The target is the bacterial small ribosomal subunit protein bS6.

Target sequence: MNKYELALVVNAKIEDDARAAVVEKAKEYVTRAGGTITEVEEWGKKKLAYEIQKMSEGFFYFIQFDASASAPAQIEHKVRIMDNVLRFLCVRKDEA

Starting antibody Fv, numbered sequentially along each chain: VH: EVTLKESGPALVKPTQTLTLTCTFSGFYDSNYPYLIGWIRQPPGKALEWLANIDWRDEKYYNPSLKNRLTISKDTSKNQVVLTMTNMDPVDTATYYCARVDLLTLDVWGQGTMVTVSS VL: DIQMTQSPSSLSASVGDRVTITCLASEDLGELLAWYQQKPGKAPKLLIYAANRHYSGVPSRFSGSGSGTDYTLTISSLQPEDFATYYCQQQWYSTITFGGGTKVEIK

The two are predicted to dock like this:
Amino acid sequence: MNKYELALVVNAKIEDDARAAVVEKAKEYVTRAGGTITEVEEWGKKKLAYEIQKMSEGFFYFIQFDASASAPAQIEHKVRIMDNVLRFLCVRKDEA
Amino acid sequence: EVTLKESGPALVKPTQTLTLTCTFSGFYDSNYPYLIGWIRQPPGKALEWLANIDWRDEKYYNPSLKNRLTISKDTSKNQVVLTMTNMDPVDTATYYCARVDLLTLDVWGQGTMVTVSS
Amino acid sequence: DIQMTQSPSSLSASVGDRVTITCLASEDLGELLAWYQQKPGKAPKLLIYAANRHYSGVPSRFSGSGSGTDYTLTISSLQPEDFATYYCQQQWYSTITFGGGTKVEIK
């Protein structure tokens, strides 16, 4: 099992409940890929570049999880096409 | 494992159009929702971003170069194509394609050197 | 347009030295700044994202810090394989911008 981080930027113009649902769906994709979530770090709302024509702000989340090496590709495939996920990055953390 | 490889001419004459192809592999499946960017680096100089394209055909261009750039995709071939018009000796550079996640370039191709001279 | 200013443009250091590289942005990046390492003849490699988070396989001697407009990459104990050029890159605008680079050379 390896340690990973899913960095996630969520649309700031949706309601708090809808935003929470986006994060819960992303966590579901992690667990459905066999991952075990260990921590969720929230940065809150941050201002984005004005040249992103739909959004000027986003909420940042950093989801820590343990999973097999096959999990990132499965997670990335689902997260990349999620409504209201503006950006993401999935990174393995336990390599030096 | 995701890999990317650039292909195109090593030499282009001034005023000609450069066409570069990025071929990628190792995605989860053939419909992987990719986001690919192009970056160049003149010899001994800094990196310069050129353009991005995603699986939805959303496109972003470097504002200083956008009148010269066109980015497109061919999902049937796992390829992204960049064209750059009216090439000039100052455009001599190594050209890279890379995967873009969280506005970072986390997987890069090896690069291809393009020389513009008469 | 965001201007990204790296300093120094080059430096000489010995193995074991602590090396500090700075990146100044013309506006607040909200900690959305990445660092890359590039060796001669090779493509860049992502080291740090979101100011202080390690990408995969990055040794713990590399650390990122900073906020607002001021960001720093630190190598706590320079190793032979760390002699390279380092670039910062703003993750704020979708029109990606890099710093001018910092070349770290052996003394």

All structures and effects on binding here are computed estimates, and none has been tested experimentally.

## Variant 1

With L:p.Tyr49Gln and L:p.Ser94Trp introduced, predicted affinity falls. (H: and L: mark the binder's heavy and light chains; unprefixed residues are the target's.) The changes lie in the framework and CDR-L3, respectively. Neither this variant nor the starting design can be placed reliably on the target, so contacts cannot explain the loss. The starting design stays.

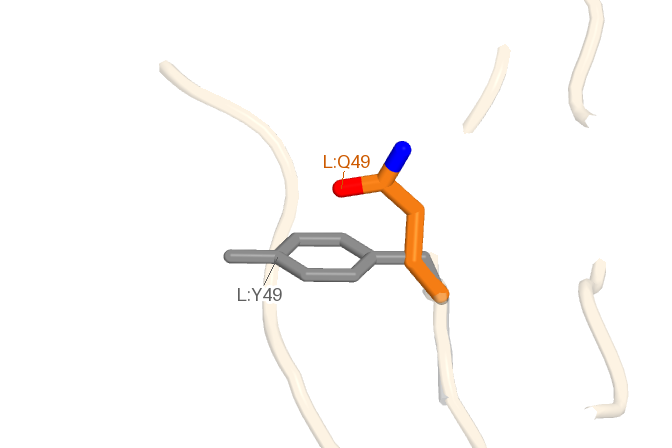
L:p.Tyr49Gln, with the old side chain in gray overlaid on the new pose, the new one in orange, and no target residue (otherwise blue) near enough to draw. Here and below, any dashes link polar atoms that lie close in one sampled model; the description keeps to bonds found in a majority of the models.

## Variant 2

The variant with H:p.Leu102Phe and L:p.Trp92Tyr shows better predicted binding, and a well-defined pose appears. In CDR-H3, H:Phe102 lies against Ala7, Val9, Phe60, Arg87, Phe88 and Leu89, with a main-chain hydrogen bond to Phe88. In CDR-L3, L:Tyr92 rests on the loop from Lys47 to Ala49 and pairs with the Ala49 backbone. A flat ring plausibly suits the largely hydrophobic sheet, though either change could be responsible. Both carry forward.

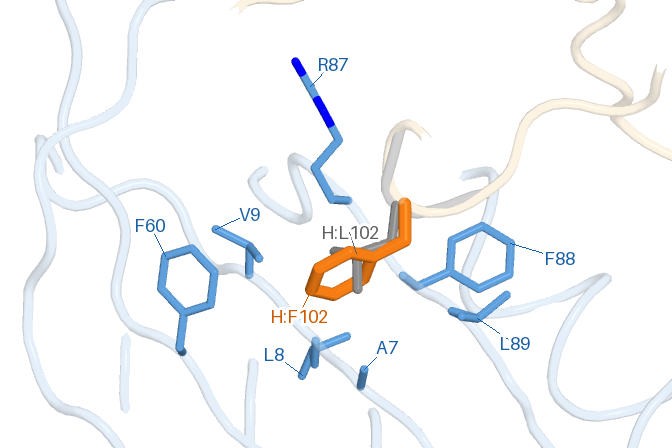
H:p.Leu102Phe among Ala7, Val9, Phe60, Arg87, Phe88 and Leu89.

## Variant 3

For H:p.Tyr28Ser with H:p.Asn31Asp, both in CDR-H1, the computed strength of binding shrinks. In the best design so far, H:Tyr28 leans on Ala73 and Gln74, while H:Asn31 only grazes His77. The variant has no dependable pose, perhaps because serine cannot cover the surface the ring does. Neither change is kept.

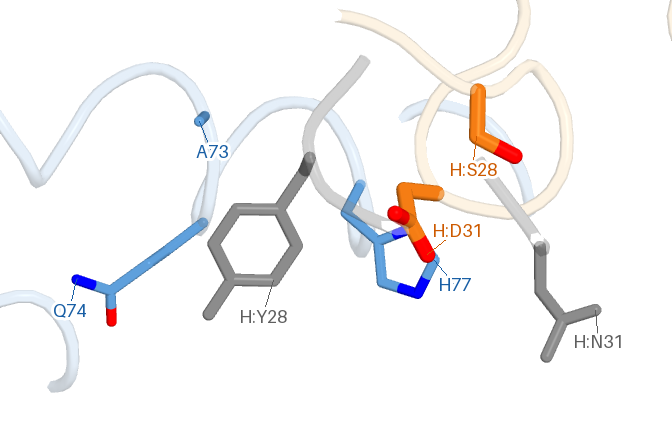
H:p.Asn31Asp and H:p.Tyr28Ser, overlaid on the earlier pose near Ala73, Gln74 and His77.

## Variant 4

Modeled binding, given H:p.Phe102Arg and L:p.Arg53Ser, drops sharply, and the pose becomes uncertain. Arginine would bring a charge into the hydrophobic patch under H:Phe102. Serine in CDR-L2 gives up the salt bridges from L:Arg53 to Glu5 and Glu41, along with its contact with Phe62. Either could be costly, and both are discarded.

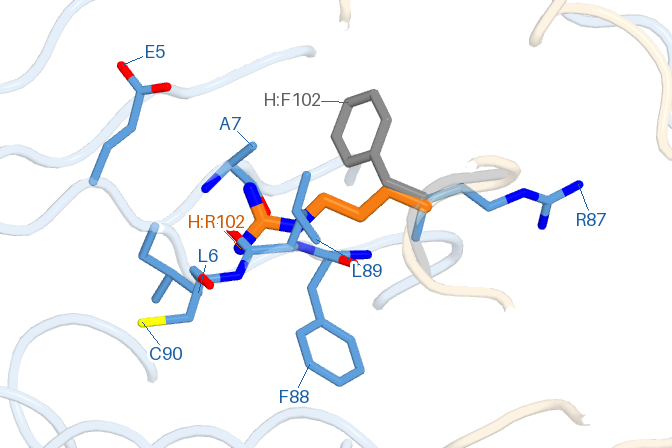
H:p.Phe102Arg, overlaid on the earlier pose beside Ala7, Arg87, Phe88 and Leu89.

## Variant 5

As far as predicted binding goes, H:p.Tyr28Arg with H:p.Leu103Gln is detrimental. The original tyrosine meets Ala73 and Gln74, and the CDR-H3 leucine lies against Arg87. Flexible polar side chains may replace that packing poorly, but there is no reliable new pose in which to check. The variant is set aside.

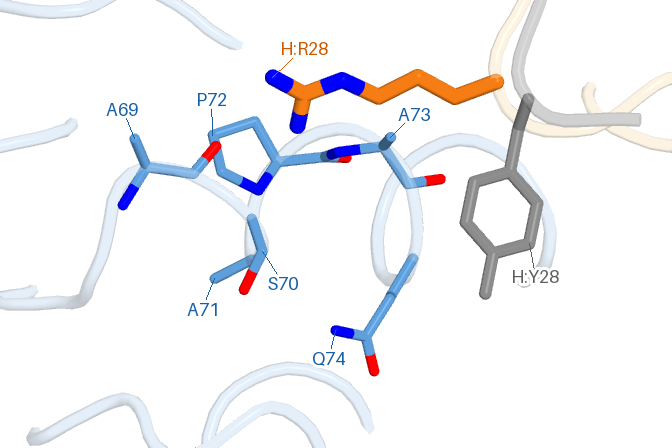
H:p.Tyr28Arg, overlaid on the earlier pose along Ala69 to Gln74.

## Variant 6

With H:p.Asp101Asn and L:p.His54Ser introduced, predicted affinity rises. In CDR-H3, H:Asn101 trades the aspartate's salt bridge with Arg80 for a hydrogen bond and stays against Leu89. In CDR-L2, L:Ser54 bonds to Lys93 through its backbone, as the histidine did. Elsewhere, L:Tyr92 loses its main-chain bond to Ala49. These contacts do not readily explain the gain. Both changes join the best design so far.

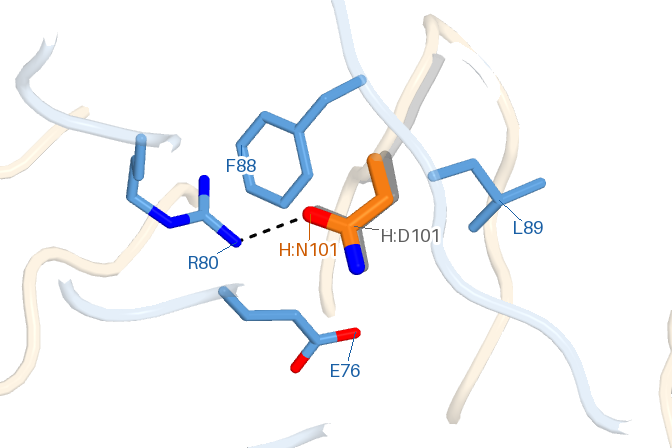
H:p.Asp101Asn with Glu76, Arg80, Phe88 and Leu89.

## Variant 7

The variant with H:p.Leu35Gly and H:p.Trp55His shows poorer modeled binding. Glycine removes a marginal CDR-H1 contact with Arg80. In CDR-H2, tryptophan spans Arg80 and Ile81, whereas histidine reaches only Arg80. Although L:Tyr92 regains its Ala49 bond, H:Pro33 leaves Ile81 and H:Asn101 loses its bond to Arg80. The smaller residues seem to loosen this region and are not retained.

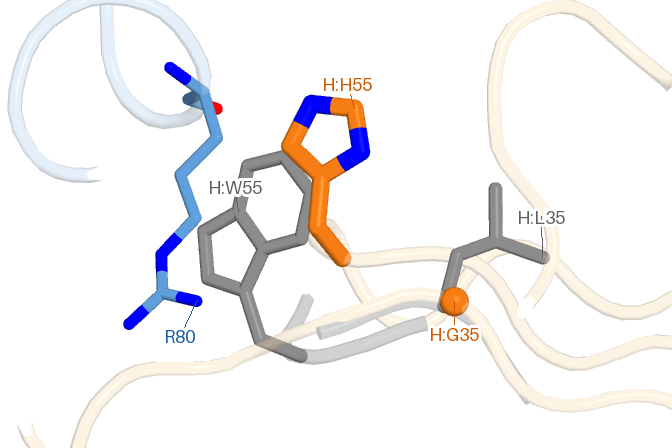
H:p.Trp55His and H:p.Leu35Gly near Arg80, with the old binder overlaid on the new pose.

## Variant 8

For the combination of H:p.Tyr28Gln, H:p.Pro33Gln, H:p.Asp106Trp and L:p.Tyr92Leu, predicted binding weakens. The binder shifts: H:Pro33 sat against His77, Arg80 and Ile81, but H:Gln33 meets Phe88 and bonds to its backbone. L:Leu92 touches Lys47 in place of Leu48 and Ala49, and neither H:Gln28 nor H:Trp106 in CDR-H3 holds a lasting contact. New contacts with Tyr50, Phe62 and Arg87 apparently fail to offset losses around His77 and Arg80. Nothing carries forward.

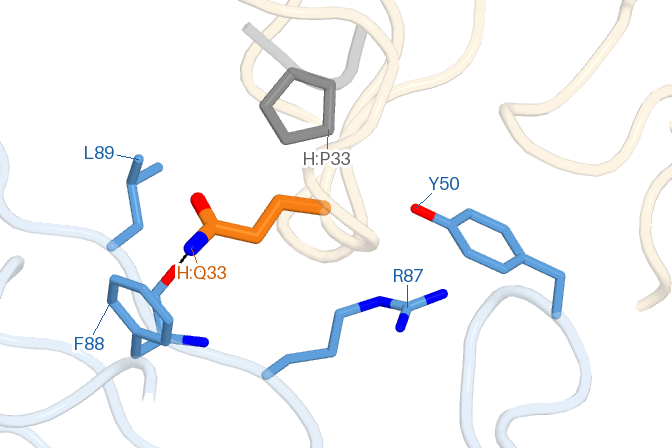
H:p.Pro33Gln near Tyr50, Arg87, Phe88 and Leu89, with the old binder overlaid on the new pose.

## Variant 9

Computed binding, given H:p.Asn101Thr and L:p.Ser94Pro, drops. Threonine keeps the Leu89 contact but lacks the hydrogen bond to Arg80, from which H:Trp55 also withdraws. Proline exchanges the serine's bond to the Tyr50 backbone for packing against that residue, and L:Ala50 gains Trp43. The lost hydrogen bonds may outweigh the added packing. Variant 6 remains the best design so far.

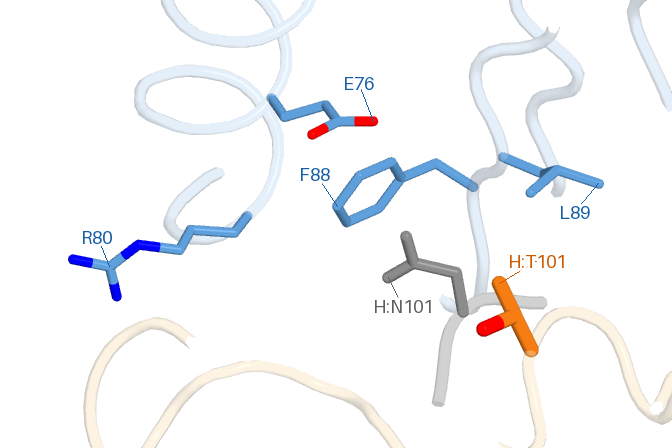
H:p.Asn101Thr with Glu76, Arg80, Phe88 and Leu89.

## Variant 10

For predicted binding, the set H:p.Pro33Gln, H:p.Tyr34Gln, H:p.Asn101Trp and L:p.Ser56Leu is strongly detrimental, leaving no trustworthy pose. The replaced heavy-chain residues all adjoin Arg80, H:Tyr34 only lightly, and tryptophan may crowd that spot. In CDR-L2, leucine lacks the hydroxyl with which L:Ser56 bonds to the Arg92 backbone. The effects cannot be separated, and the set is dropped.

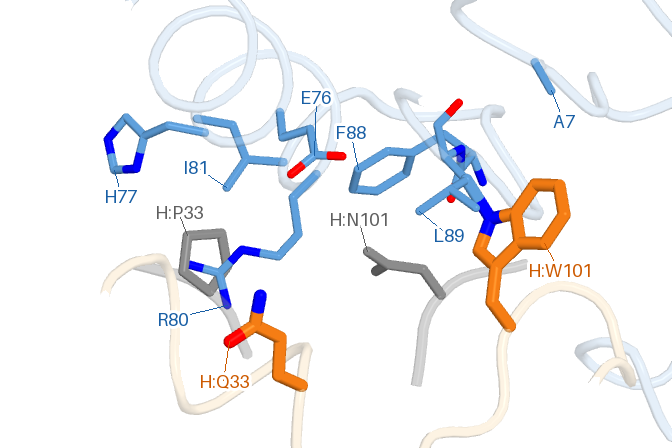
H:p.Asn101Trp and H:p.Pro33Gln with His77, Arg80, Ile81, Phe88 and Leu89.

## Variant 11

With H:p.Tyr28Ser and L:p.Glu31Gly introduced, expected affinity falls. Serine fails to maintain the tyrosine's contacts with Ala73, Gln74 and His77. In CDR-L1, L:Glu31 lies against Trp43 and forms a salt bridge with Lys46, while glycine merely brushes Trp43. Both changes remove interactions without replacing them, which probably accounts for the result. Neither is adopted.

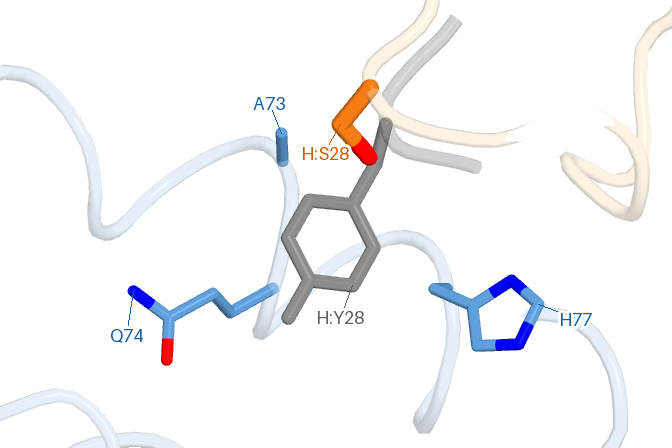
H:p.Tyr28Ser opposite Ala73, Gln74 and His77.

## Variant 12

The variant with H:p.Pro33Tyr and H:p.Phe102Asp shows much poorer predicted binding and cannot be placed with confidence. Tyrosine may be too large for the proline's seat by Arg80 and Ile81. Aspartate would put a charge against Ala7, Val9 and Phe60. Together with variant 4, this suggests that the patch disfavors either charge, although neither was tried alone. Both changes are rejected.

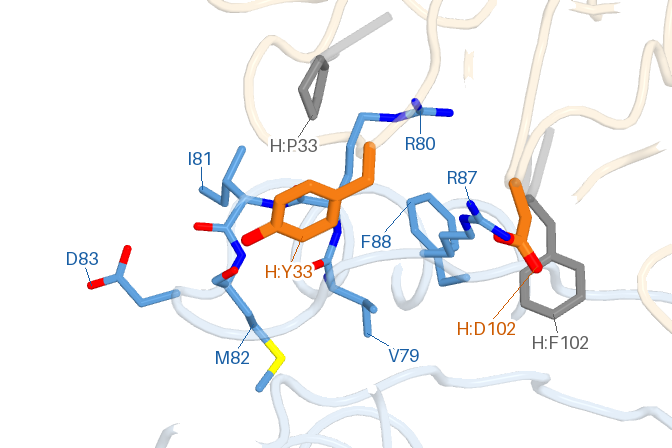
H:p.Pro33Tyr and H:p.Phe102Asp, overlaid on the earlier pose near Arg80, Ile81, Arg87 and Phe88.

## Variant 13

For L:p.Arg53Tyr with L:p.Ser56Phe, the modeled strength of binding shrinks greatly, and no clear pose emerges. Tyrosine cannot reproduce the arginine's salt bridges to Glu5 and Glu41, nor phenylalanine the serine's bond to the Arg92 backbone. CDR-L2 appears to need these polar interactions more than added aromatic surface. The best design so far is unchanged.

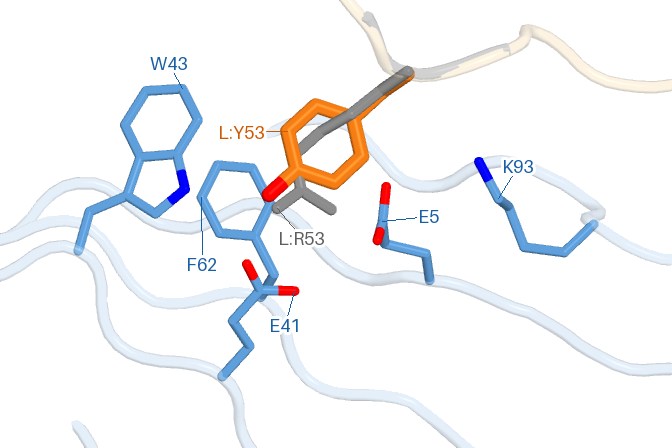
L:p.Arg53Tyr, overlaid on the earlier pose among Glu5, Glu41, Trp43, Phe62 and Lys93.

## Variant 14

Predicted binding, given H:p.Tyr60Phe and L:p.Tyr93Pro, declines. The first change loses only a faint CDR-H2 contact with Tyr50. In CDR-L3, L:Tyr93 covers Ala49, Glu51 and Ile52, while proline reaches just Leu48. Packing is gained at Phe62 and Trp43, but the heavy chain loses contacts with His77 and Arg80, so the cost may extend beyond the changed sites. The pair is left behind.

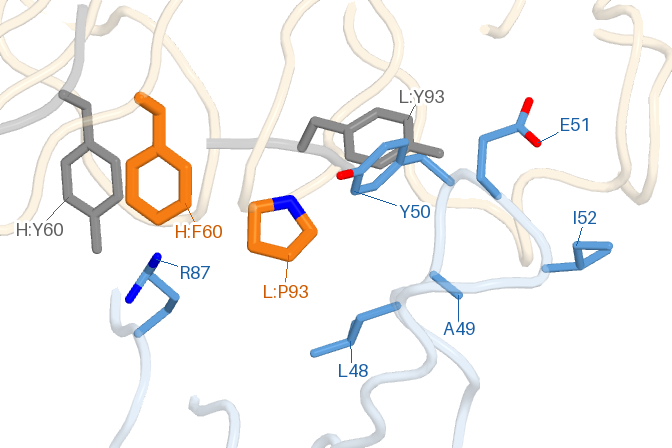
L:p.Tyr93Pro and H:p.Tyr60Phe with Leu48 to Ile52 and Arg87.

## Variant 15

As far as computed binding goes, combining H:p.Pro33Asn, H:p.Glu58Lys, L:p.Gly30Asp and L:p.Tyr92Glu is highly detrimental. In a shifted pose, H:Asn33 bonds to the Phe88 backbone and L:Glu92 pairs backbones with Ala49. Previously marginal positions form salt bridges, H:Lys58 with Glu51 and L:Asp30 with Lys46. Meanwhile H:Tyr28 and H:Tyr32 leave His77, and H:Trp55 leaves Arg80. Surface salt bridges may repay lost aromatic packing poorly, but the contacts hardly explain so large a fall. The variant is not kept.

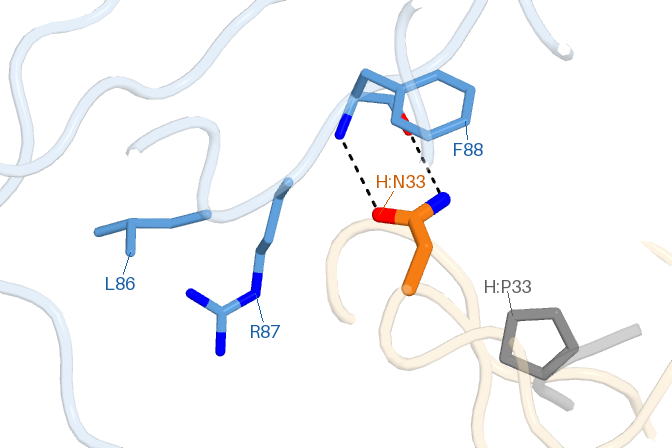
H:p.Pro33Asn near Leu86, Arg87 and Phe88, with the old binder overlaid on the new pose.

## Variant 16

With H:p.Asn31Asp, H:p.Pro33Asn, L:p.Tyr93Ile and L:p.Ser94Pro introduced, predicted affinity rises substantially. The pose shifts, again giving up the tyrosine contacts with His77 and that of H:Trp55 with Arg80. This time H:Asp31 forms a salt bridge with Arg80, while H:Tyr32 meets Ile52 and hydrogen-bonds to Arg87 and the Arg80 backbone. H:Asn33 bonds to the Phe88 backbone. L:Ile93 only skims Lys47 and Ala49, but L:Pro94 rests against Tyr50 and bonds to it through its own main chain.

Apart from L:p.Tyr93Ile, each change has already appeared in a losing variant. The benefit may therefore depend on the combination, perhaps because CDR-H1 finds a new hold on Arg80 as it moves. All four carry forward.

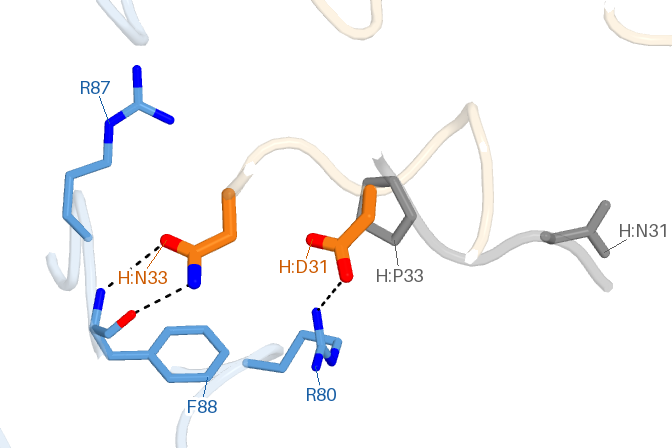
H:p.Pro33Asn and H:p.Asn31Asp near Arg80, Arg87 and Phe88, with the old binder overlaid on the new pose.

## Variant 17

The variant with H:p.Asn52Val, L:p.Ala50Trp, L:p.Arg53Val and L:p.Pro94Phe shows far poorer modeled binding, and its placement is unreliable. Valine can supply neither the hydrogen bond from H:Asn52 in CDR-H2 to Tyr50 nor the salt bridges of L:Arg53. Large rings may also clash where L:Ala50 meets Trp43 and L:Pro94 meets Tyr50. None of these changes is retained.

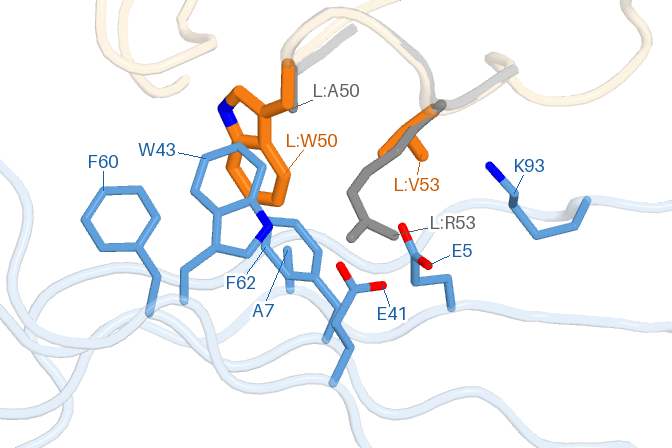
L:p.Arg53Val and L:p.Ala50Trp, overlaid on the earlier pose near Glu5, Glu41, Trp43 and Phe62.

## Variant 18

For H:p.Tyr60Trp with H:p.Leu103Phe, the predicted strength of binding shrinks markedly. H:Trp60 stays on Tyr50, and H:Phe103 turns the leucine's glancing contacts into close packing with Ala7, Phe60 and Leu89, reaching Phe62 too. However, H:Tyr32 loses Ile52, L:Gln91 loses Tyr50, and L:Tyr49 loses its hydrogen bond to Lys93. Added bulk may improve the local fit while prying other parts of the interface apart. The pair is discarded.

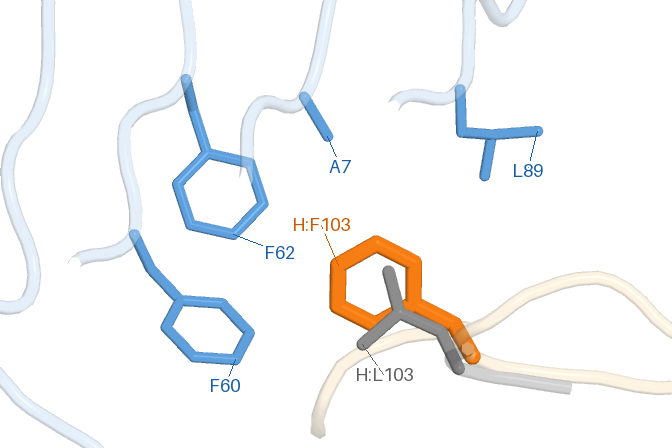
H:p.Leu103Phe against Ala7, Phe60, Phe62 and Leu89.

## The resulting design

Variant 16 is the best overall and is predicted to bind far better than the starting design. It carries H:p.Asn31Asp, H:p.Pro33Asn, H:p.Asp101Asn, H:p.Leu102Phe, L:p.His54Ser, L:p.Trp92Tyr, L:p.Tyr93Ile and L:p.Ser94Pro.

Final sequence: VH: EVTLKESGPALVKPTQTLTLTCTFSGFYDSDYNYLIGWIRQPPGKALEWLANIDWRDEKYYNPSLKNRLTISKDTSKNQVVLTMTNMDPVDTATYYCARVNFLTLDVWGQGTMVTVSS VL: DIQMTQSPSSLSASVGDRVTITCLASEDLGELLAWYQQKPGKAPKLLIYAANRSYSGVPSRFSGSGSGTDYTLTISSLQPEDFATYYCQQQYIPTITFGGGTKVEIK

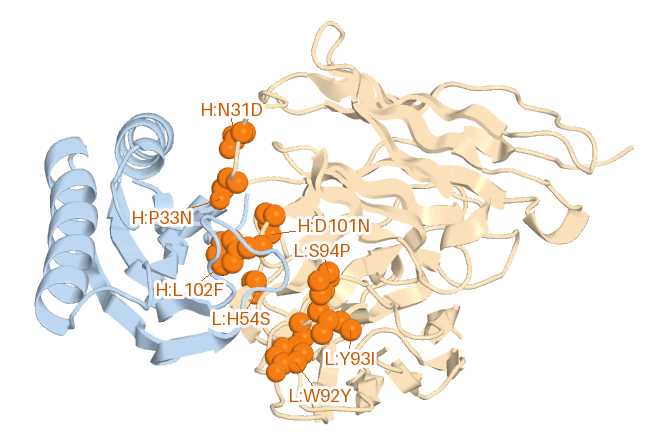
The whole final complex, with the target pale blue, the binder pale orange and side chains that differ from the start as orange spheres.

## What this target wants

Because no change was tried alone, these preferences are inferences. On the sheet around Ala7, Val9 and Phe60, the predictions favor a hydrophobic ring, H:Phe102, flanked by the modestly sized H:Asn101 and H:Leu103. Around it they favor complementary charges: L:Arg53 for Glu5 and Glu41, L:Glu31 for Lys46 and, in the final pose, H:Asp31 for Arg80.

That pose also uses the ring and hydroxyl of H:Tyr32 at Ile52 and Arg80, and short polar side chains that reach the target's backbone, H:Asn33 at Phe88 and L:Ser56 at Arg92. Compact residues appear to suit the target's aromatics, with L:Ala50 at Trp43 and L:Pro94 and H:Asn52 at Tyr50.

The predictions disfavor variants that put a charge in place of H:Phe102, remove L:Arg53, trim contacting side chains to glycine, or add large rings where smaller residues already fit. They favor preserving the fit across both chains over collecting new contacts at one spot.